# Substitutions in a nanobody against a Haloarcula output domain

The surface covered by this nanobody was a patch of helices and adjoining loops on a halobacterial output domain-containing protein from Haloarcula. All structures and changes in binding described here were computed, and none was measured.

Target sequence: MKRPVDPSTPVHIAVKETIAALEDCHPTQLGSLEMVVDGERLDAVLDAPSEELPMLFQYCGYTVSVDDTGTLCVEN

Starting nanobody: QVQLQESGGGLVQAGGSLRLSCAASGNSVSRLAVGWYRQAPGKEREFVAGIDDGGTKYADSVKGRFTISRDNAKNTVYLQMNSLKPEDTAVYYCAAEDYDSPREYWGQGTQVTVSS

Modelled complex:
Amino acid sequence: MKRPVDPSTPVHIAVKETIAALEDCHPTQLGSLEMVVDGERLDAVLDAPSEELPMLFQYCGYTVSVDDTGTLCVEN
Amino acid sequence: QVQLQESGGGLVQAGGSLRLSCAASGNSVSRLAVGWYRQAPGKEREFVAGIDDGGTKYADSVKGRFTISRDNAKNTVYLQMNSLKPEDTAVYYCAAEDYDSPREYWGQGTQVTVSS
Repeated sequence: MKRPVDPSTPVHIAVKETIAALEDCHPTQLGSLEMVVDGERLDAVLDAPSEELPMLFQYCGYTVSVDDTGTLCVEN
Repeated sequence: QVQLQESGGGLVQAGGSLRLSCAASGNSVSRLAVGWYRQAPGKEREFVAGIDDGGTKYADSVKGRFTISRDNAKNTVYLQMNSLKPEDTAVYYCAAEDYDSPREYWGQGTQVTVSS
């Protein structure tokens, strides 16, 4: 699944809402995001230098990436 | 920092009702996704009900009996528990995901005991 991240939405929310919808669950049912990724770095990802992108991590059995165009990709 | 405090637990007869409160501080409940969880002795913690701007969600075992709501003026999320059964006996926790910070918070829990 791919979607652009709305700049007005925190990236941690975009990740959790996307996976909560895929799992048909409440966001608090997902494990701690900070156990798998630096939350401050994730929320600043759209301002990161392009050589540090894509930001890639595993979360809730999904591979999550955010690229230099601001596209969130969630695959399992 | 968000802090969560549960209250309203106690001892109640089967078929009775209780209302749990999860009082939040450090951010508005309108900026939180809030869930109620419960853990019975010897069992894993399980989801009960959740609320956020997208709506409400319930575990199948409580649908039709429990109602989650929030009061922004009191900065509190409620769990109205009706038609209580002995199997509802557990420590009930509230948890929150914060829109404004990539952090999750948990309360300390409140005991609910339903007698036959």

Numbering is sequential along each chain and follows no antibody scheme. Initially, the binder's CDR1, CDR2 and framework covered target residues Asp24 to Gln29, while CDR3 lay against target Pro10, His12 and Ile13 and formed salt bridges with target Lys16 and Glu34. Each mutant was compared with its parent, the best design up to that point.

## Asp52Asn/Glu97Leu

Asp52Asn/Glu97Leu made predicted binding much weaker. In CDR2, Asp52 had only grazed the target, whereas CDR3's Glu97 had packed against target Ile13 and paired with Lys16. Leucine cannot form that salt bridge, but the mutant had no reliable pose in which to separate the two effects.

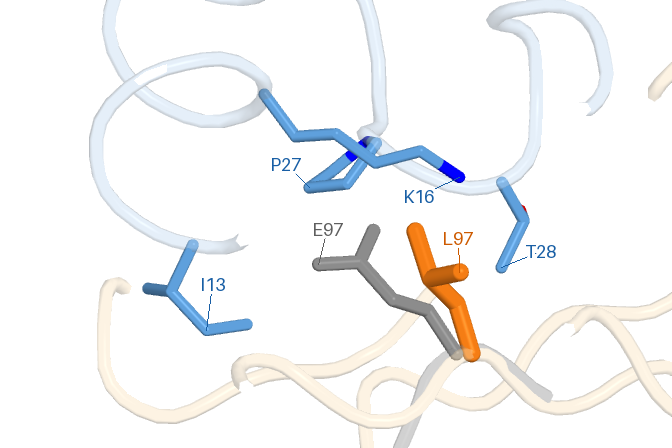
Glu97Leu is overlaid on the parent's pose near target Ile13 and Lys16, with the old side chain gray, the new one orange and target residues blue. Only one of the repeated predictions is pictured each time, with dashes for its possible hydrogen bonds; the description keeps to bonds found in a majority of the models.

## Gly35His/Ala96Asn

For Gly35His/Ala96Asn, the prediction was sharply reduced binding. Gly35 in CDR1 and Ala96 in CDR3 had both lain at the edge of contact with target Thr28. No convincing complex emerged, perhaps because larger side chains lacked room.

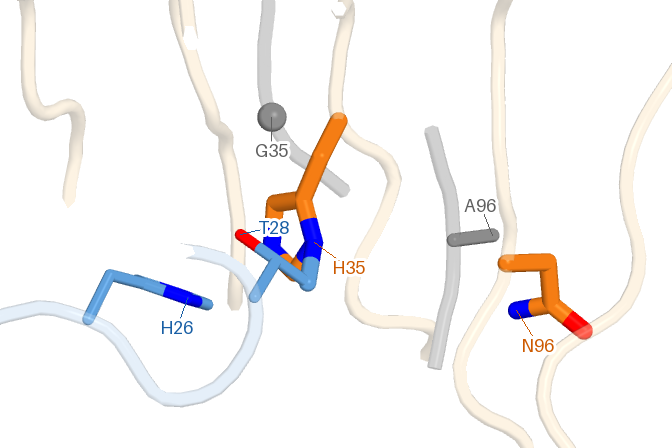
Gly35His/Ala96Asn is shown with target His26 and Thr28.

## Tyr99His/Glu104Asp

With Tyr99His/Glu104Asp in CDR3, the target was expected to find a tighter partner. Histidine preserved the tyrosine's packing on target Pro10 and Ile13, while the shorter aspartate kept the salt bridge to target Lys16 but no longer touched Ser32. Binder Tyr37 and Glu97 gained packing on target Gln29 and Pro27, respectively, suggesting a closer fit. This mutant became the parent.

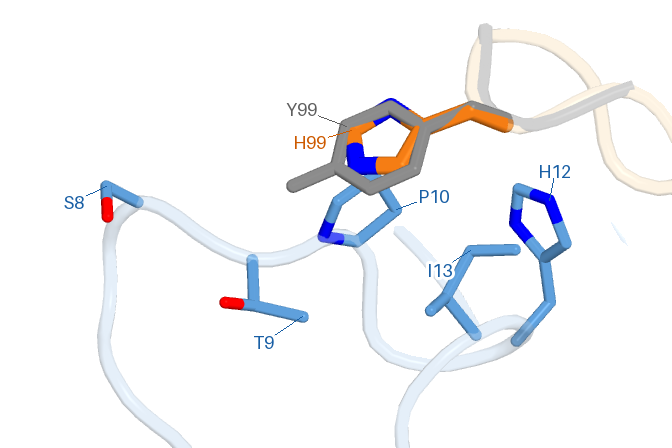
Tyr99His is shown with target Pro10, His12 and Ile13.

## Val34Leu/Glu97Trp

According to the model, Val34Leu/Glu97Trp probably lowered affinity greatly. CDR1's Val34 had barely reached the target, while Glu97 had contacted target Ile13, Lys16 and Pro27. Tryptophan added bulk and removed a charge, either of which may have mattered, but the pose was unresolved.

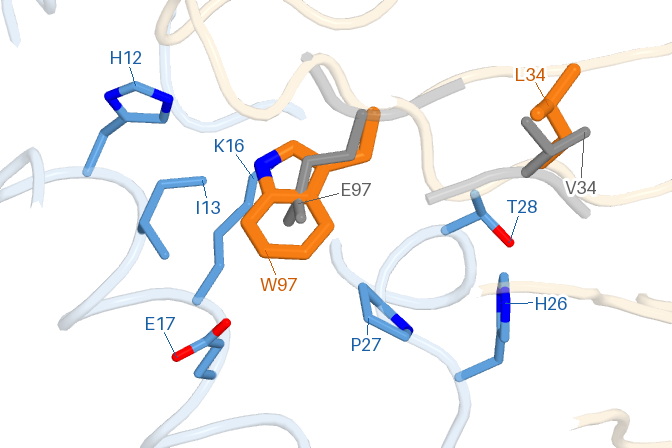
Val34Leu/Glu97Trp is shown with target Ile13, Lys16, His26 and Pro27.

## Asp52Tyr/Asp53Ser

Were the binder to take on Asp52Tyr/Asp53Ser, the predicted result would be improved binding. Neither CDR2 aspartate had engaged the target firmly. Tyrosine now packed on target His26 and Pro27, serine hydrogen-bonded to target Glu17, and the backbone of binder Val34 bonded to target His26. Removing negative charge near a glutamate may also have helped. Both substitutions were carried forward.

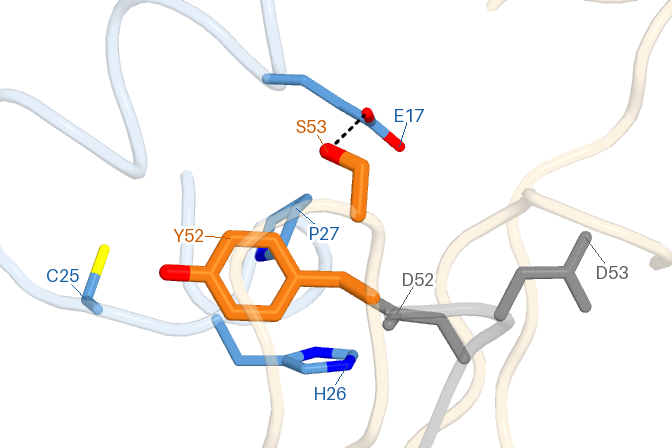
Asp52Tyr/Asp53Ser is shown with target Glu17, His26 and Pro27.

## Ser53Ala

In silico, the affinity of Ser53Ala declined relative to the parent. Alanine lacked the hydroxyl that had bonded to target Glu17 and scarcely touched that residue, implying that the hydrogen bond was useful.

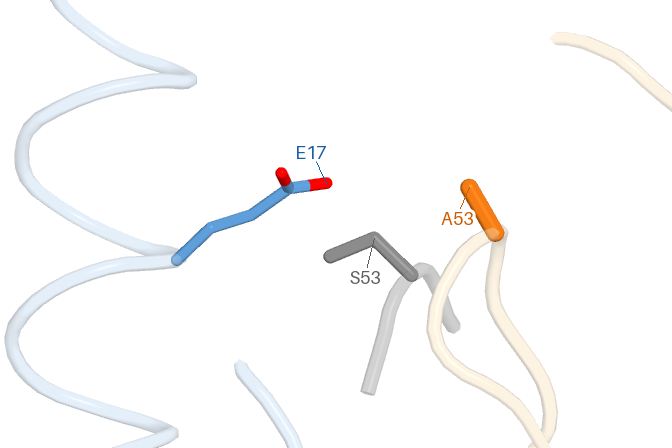
Ser53Ala is shown with target Glu17.

## Val34Met

Val34Met weakened modelled binding. The backbone hydrogen bond to target His26 survived and binder Glu97 regained packing on target Pro27, so the contacts did not explain the loss.

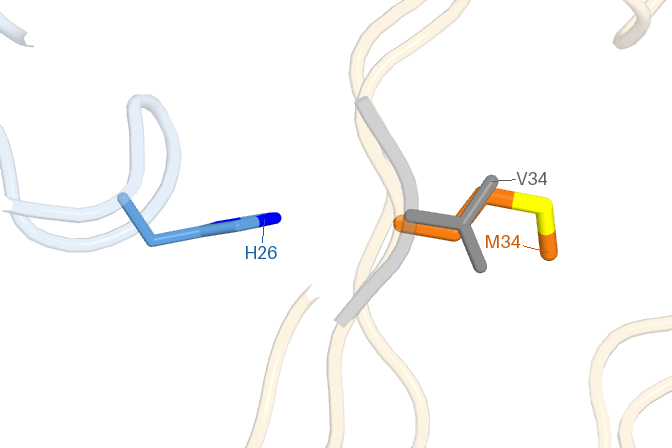
Val34Met is shown with target His26.

## Ser101Gly

The prediction for Ser101Gly in CDR3 was reduced binding. Both residues bonded to target His12 through the backbone. Glycine may have made the loop too flexible, although the contacts offered no evidence of this.

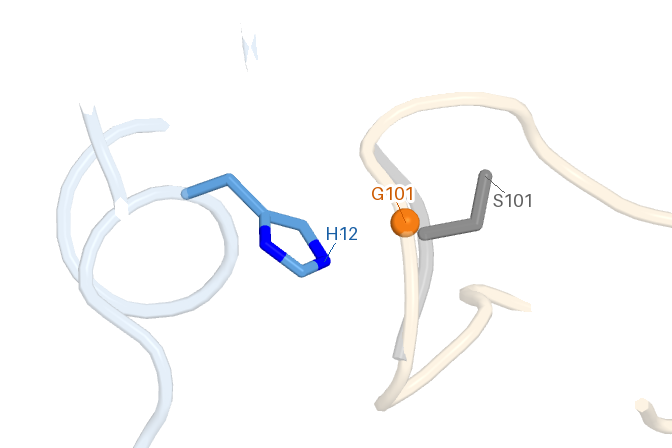
Ser101Gly is shown with target His12.

## Glu97Asn/Asp104Ile

Engineering in Glu97Asn/Asp104Ile was predicted to give the target a far looser partner. In this parent, Glu97 lay near the like-charged target Glu17, and Asp104 supplied the salt bridge to target Lys16. No dependable pose was found, plausibly because neutralizing both acids left that lysine without a counter-charge.

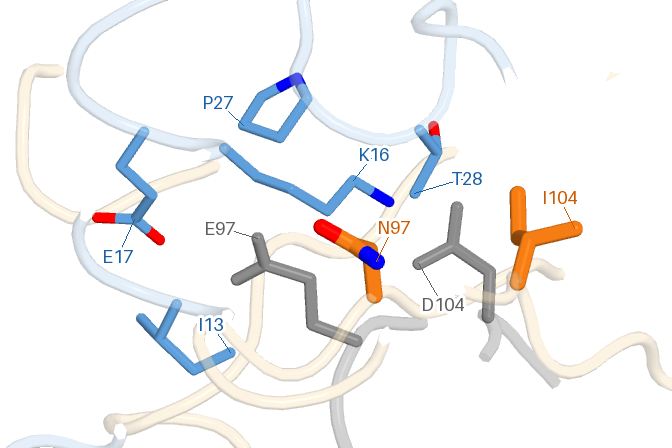
Glu97Asn/Asp104Ile is overlaid on the parent's pose near target Lys16, Glu17 and Thr28.

## His99Trp/Pro102Tyr

The model indicated that His99Trp/Pro102Tyr probably lowered affinity. Tryptophan extended the packing on target Pro10 to Thr9 and Ile13 and gained a backbone bond to target His12. Tyrosine retained the proline's contacts and added target Glu40. The broader interface may have been offset by losing proline's restraint on CDR3.

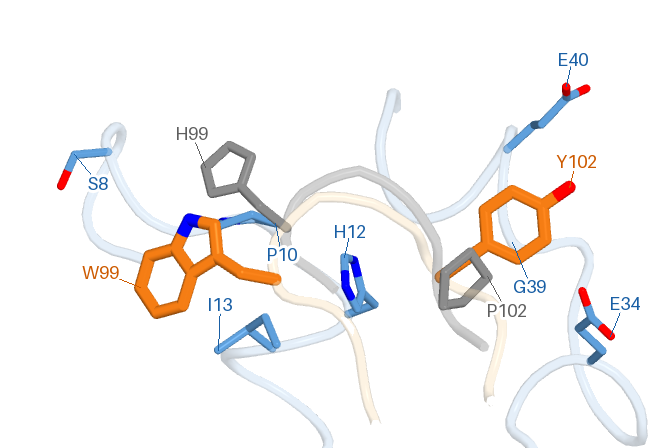
His99Trp/Pro102Tyr is shown with target Pro10, His12, Ile13 and Glu40.

## Ala95Ser/Ser101Ile

Adopting Ala95Ser/Ser101Ile left expected binding essentially unchanged. Serine loosened the alanine's packing on target Thr28, isoleucine kept the backbone bond to target His12, and binder Asp104 gained a hydrogen bond to target Ser32. Small effects may have cancelled, and the parent was retained.

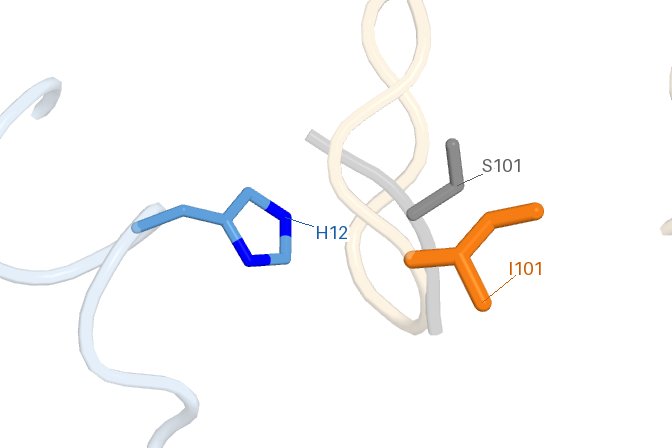
Ser101Ile is shown with target His12.

## Ile51Asn

The computed affinity of Ile51Asn in CDR2 improved over the parent. Its backbone bond to target His26 was unchanged, but neighboring Tyr52 gained packing on target Glu17 and Ala20. Binder Ala33 lost contact with target Pro27, and binder Tyr37 lost its bond to the backbone of target Thr28. The benefit therefore seemed indirect, perhaps a reseating of CDR2. This mutant became the parent.

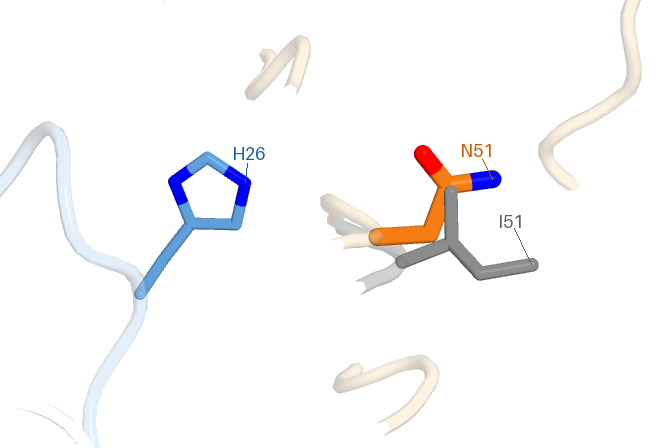
Ile51Asn is shown with target His26.

## Gly50Asn/Ala96Ser

Gly50Asn/Ala96Ser made predicted binding far weaker. Gly50 in CDR2 had skimmed target His26, as Ala96 had target Thr28. Crowding or poorly accommodated polar groups could have been responsible, but no trustworthy pose was obtained.

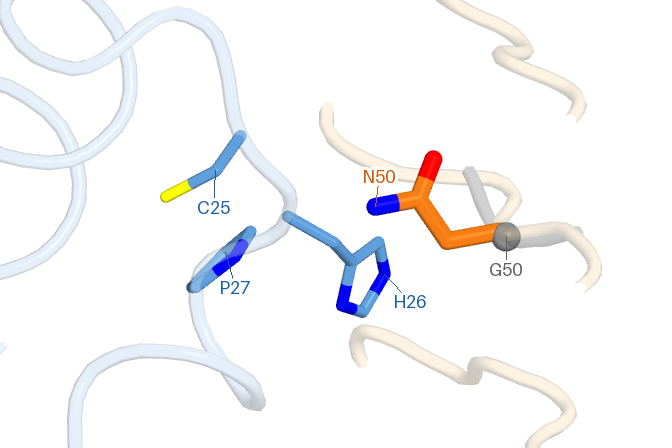
Gly50Asn is overlaid on the parent's pose near target Cys25, His26 and Pro27.

## Tyr52Arg/Ala96Val

For Tyr52Arg/Ala96Val, the forecast was greatly reduced binding. Arginine bonded to the backbone of target Cys25 but gave up the ring's packing on target Ala20 and His26, while valine made no stable contact. Binder Ser53 also lost its bond to target Glu17. A positive charge near that glutamate apparently could not compensate.

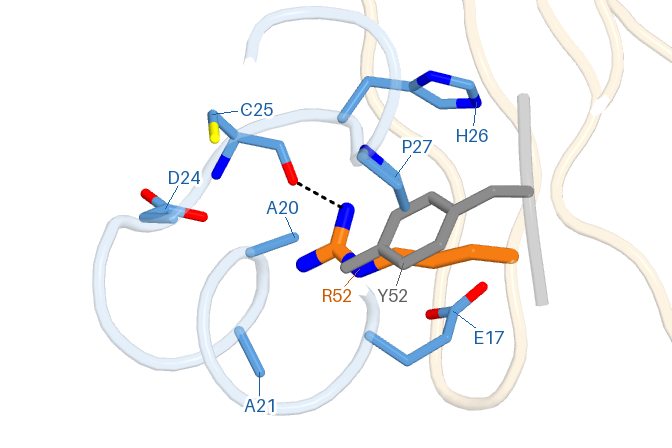
Tyr52Arg is shown with target Glu17, Ala20, Cys25 and His26.

## Glu97Leu/Pro102Ile

With Glu97Leu/Pro102Ile, the target was predicted to find a looser partner. Leucine packed on target Ile13, Lys16 and Pro27 and removed the like-charge pairing with Glu17. Isoleucine exchanged the proline's contact with target His12 for Leu33 and Glu34. Any electrostatic relief may have been outweighed by the loss of proline.

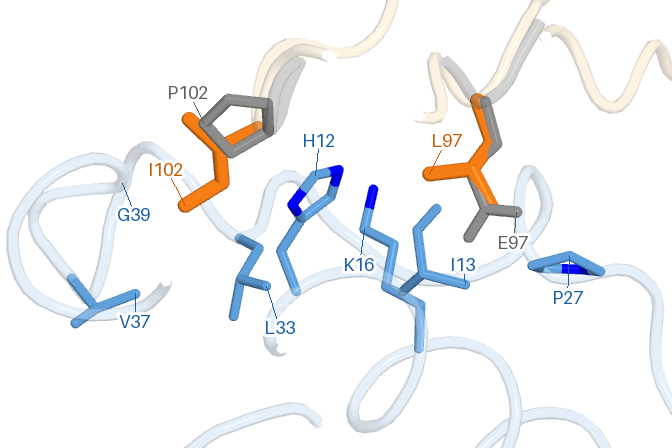
Glu97Leu/Pro102Ile is shown with target His12, Ile13, Lys16 and Leu33.

## Tyr52Thr/His99Glu

In the model, Tyr52Thr/His99Glu probably lowered affinity severely. Threonine was presumably too short to span the tyrosine's site, and glutamate put a charge where histidine had covered the nonpolar target Pro10 and Ile13. The mutant yielded no credible pose.

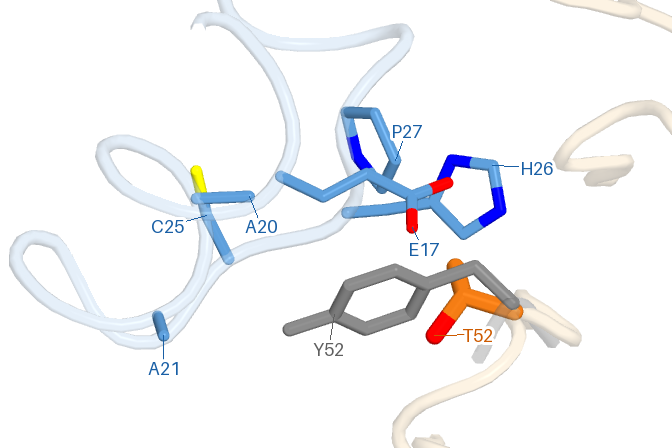
Tyr52Thr is overlaid on the parent's pose near target Glu17, Ala20, His26 and Pro27.

## Gly35Lys

Were the binder to acquire Gly35Lys, a large loss of binding would be expected. No well-defined complex was obtained. As the only substitution, it suggested that the space beside target His26 and Thr28 could not accept a long side chain.

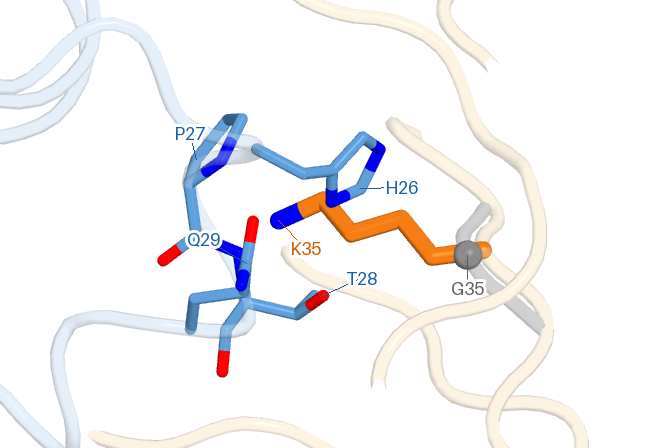
Gly35Lys is overlaid on the parent's pose near target His26 and Thr28.

## Tyr52Leu/Glu97Tyr

In silico, the affinity of Tyr52Leu/Glu97Tyr fell far below the parent's. Leucine kept target His26 and Pro27 but lost Glu17 and Ala20. The new tyrosine packed on target His12, Ile13 and Lys16, and binder Ser101 lost its backbone bond to target His12, suggesting that the ring disturbed CDR3.

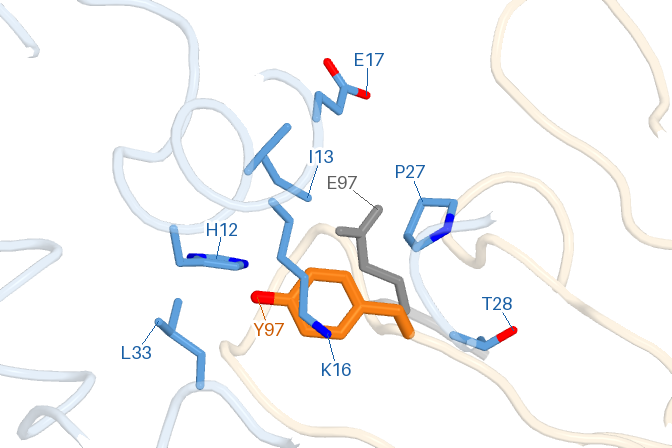
Glu97Tyr is shown with target His12, Ile13 and Lys16.

## Gly35Trp/Ser53Tyr

Gly35Trp/Ser53Tyr made modelled binding much weaker. Tryptophan packed on target Thr28, and tyrosine traded the serine's bond to target Glu17 for packing on Ile13. The binder shifted, breaking the hydrogen bonds from its Val34 and Tyr37 to target His26 and Thr28, respectively. The added bulk had probably displaced it.

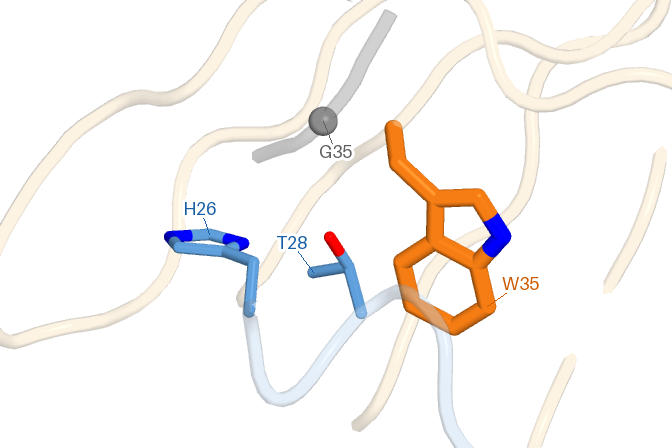
Gly35Trp is shown with target His26 and Thr28.

## What the target wants from a binder

The best design combined Ile51Asn/Asp52Tyr/Asp53Ser/Tyr99His/Glu104Asp. It had a confidently modelled interface and far stronger predicted binding than the starting nanobody.

Final nanobody: QVQLQESGGGLVQAGGSLRLSCAASGNSVSRLAVGWYRQAPGKEREFVAGNYSGGTKYADSVKGRFTISRDNAKNTVYLQMNSLKPEDTAVYYCAAEDHDSPRDYWGQGTQVTVSS

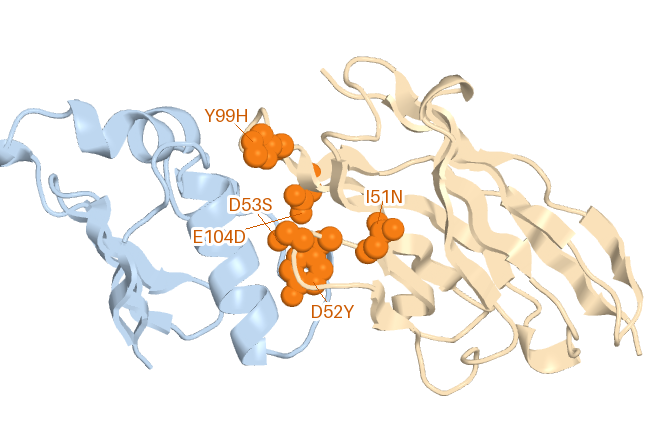
The whole final complex is shown with the target pale blue, the binder pale orange and side chains differing from the start as orange spheres.

In CDR2, the predictions favored asparagine at position 51, tyrosine at 52 across target Glu17, Ala20, His26 and Pro27, and a small hydrogen-bond donor at 53 for target Glu17. Binder Tyr37, Phe47 and Lys57 also gripped the target's Asp24 to Gln29 stretch, but were never varied.

In CDR3, they favored histidine at 99 over target Pro10 and Ile13, proline at 102 and aspartate at 104 facing target Lys16, although these were tested only in pairs. Backbone bonds from binder Asp98 and Ser101 held target His12, and binder Arg103 paired with target Glu34. Every mutant replacing binder Glu97 fared worse despite its proximity to target Glu17, though each carried another substitution.

The predictions argued against enlarging binder Gly35 and, less directly, Gly50 or Ala96, and against methionine at 34 or glycine at 101. Overall, they favored keeping small residues near target His26 and Thr28, with aromatic packing supplied from position 52.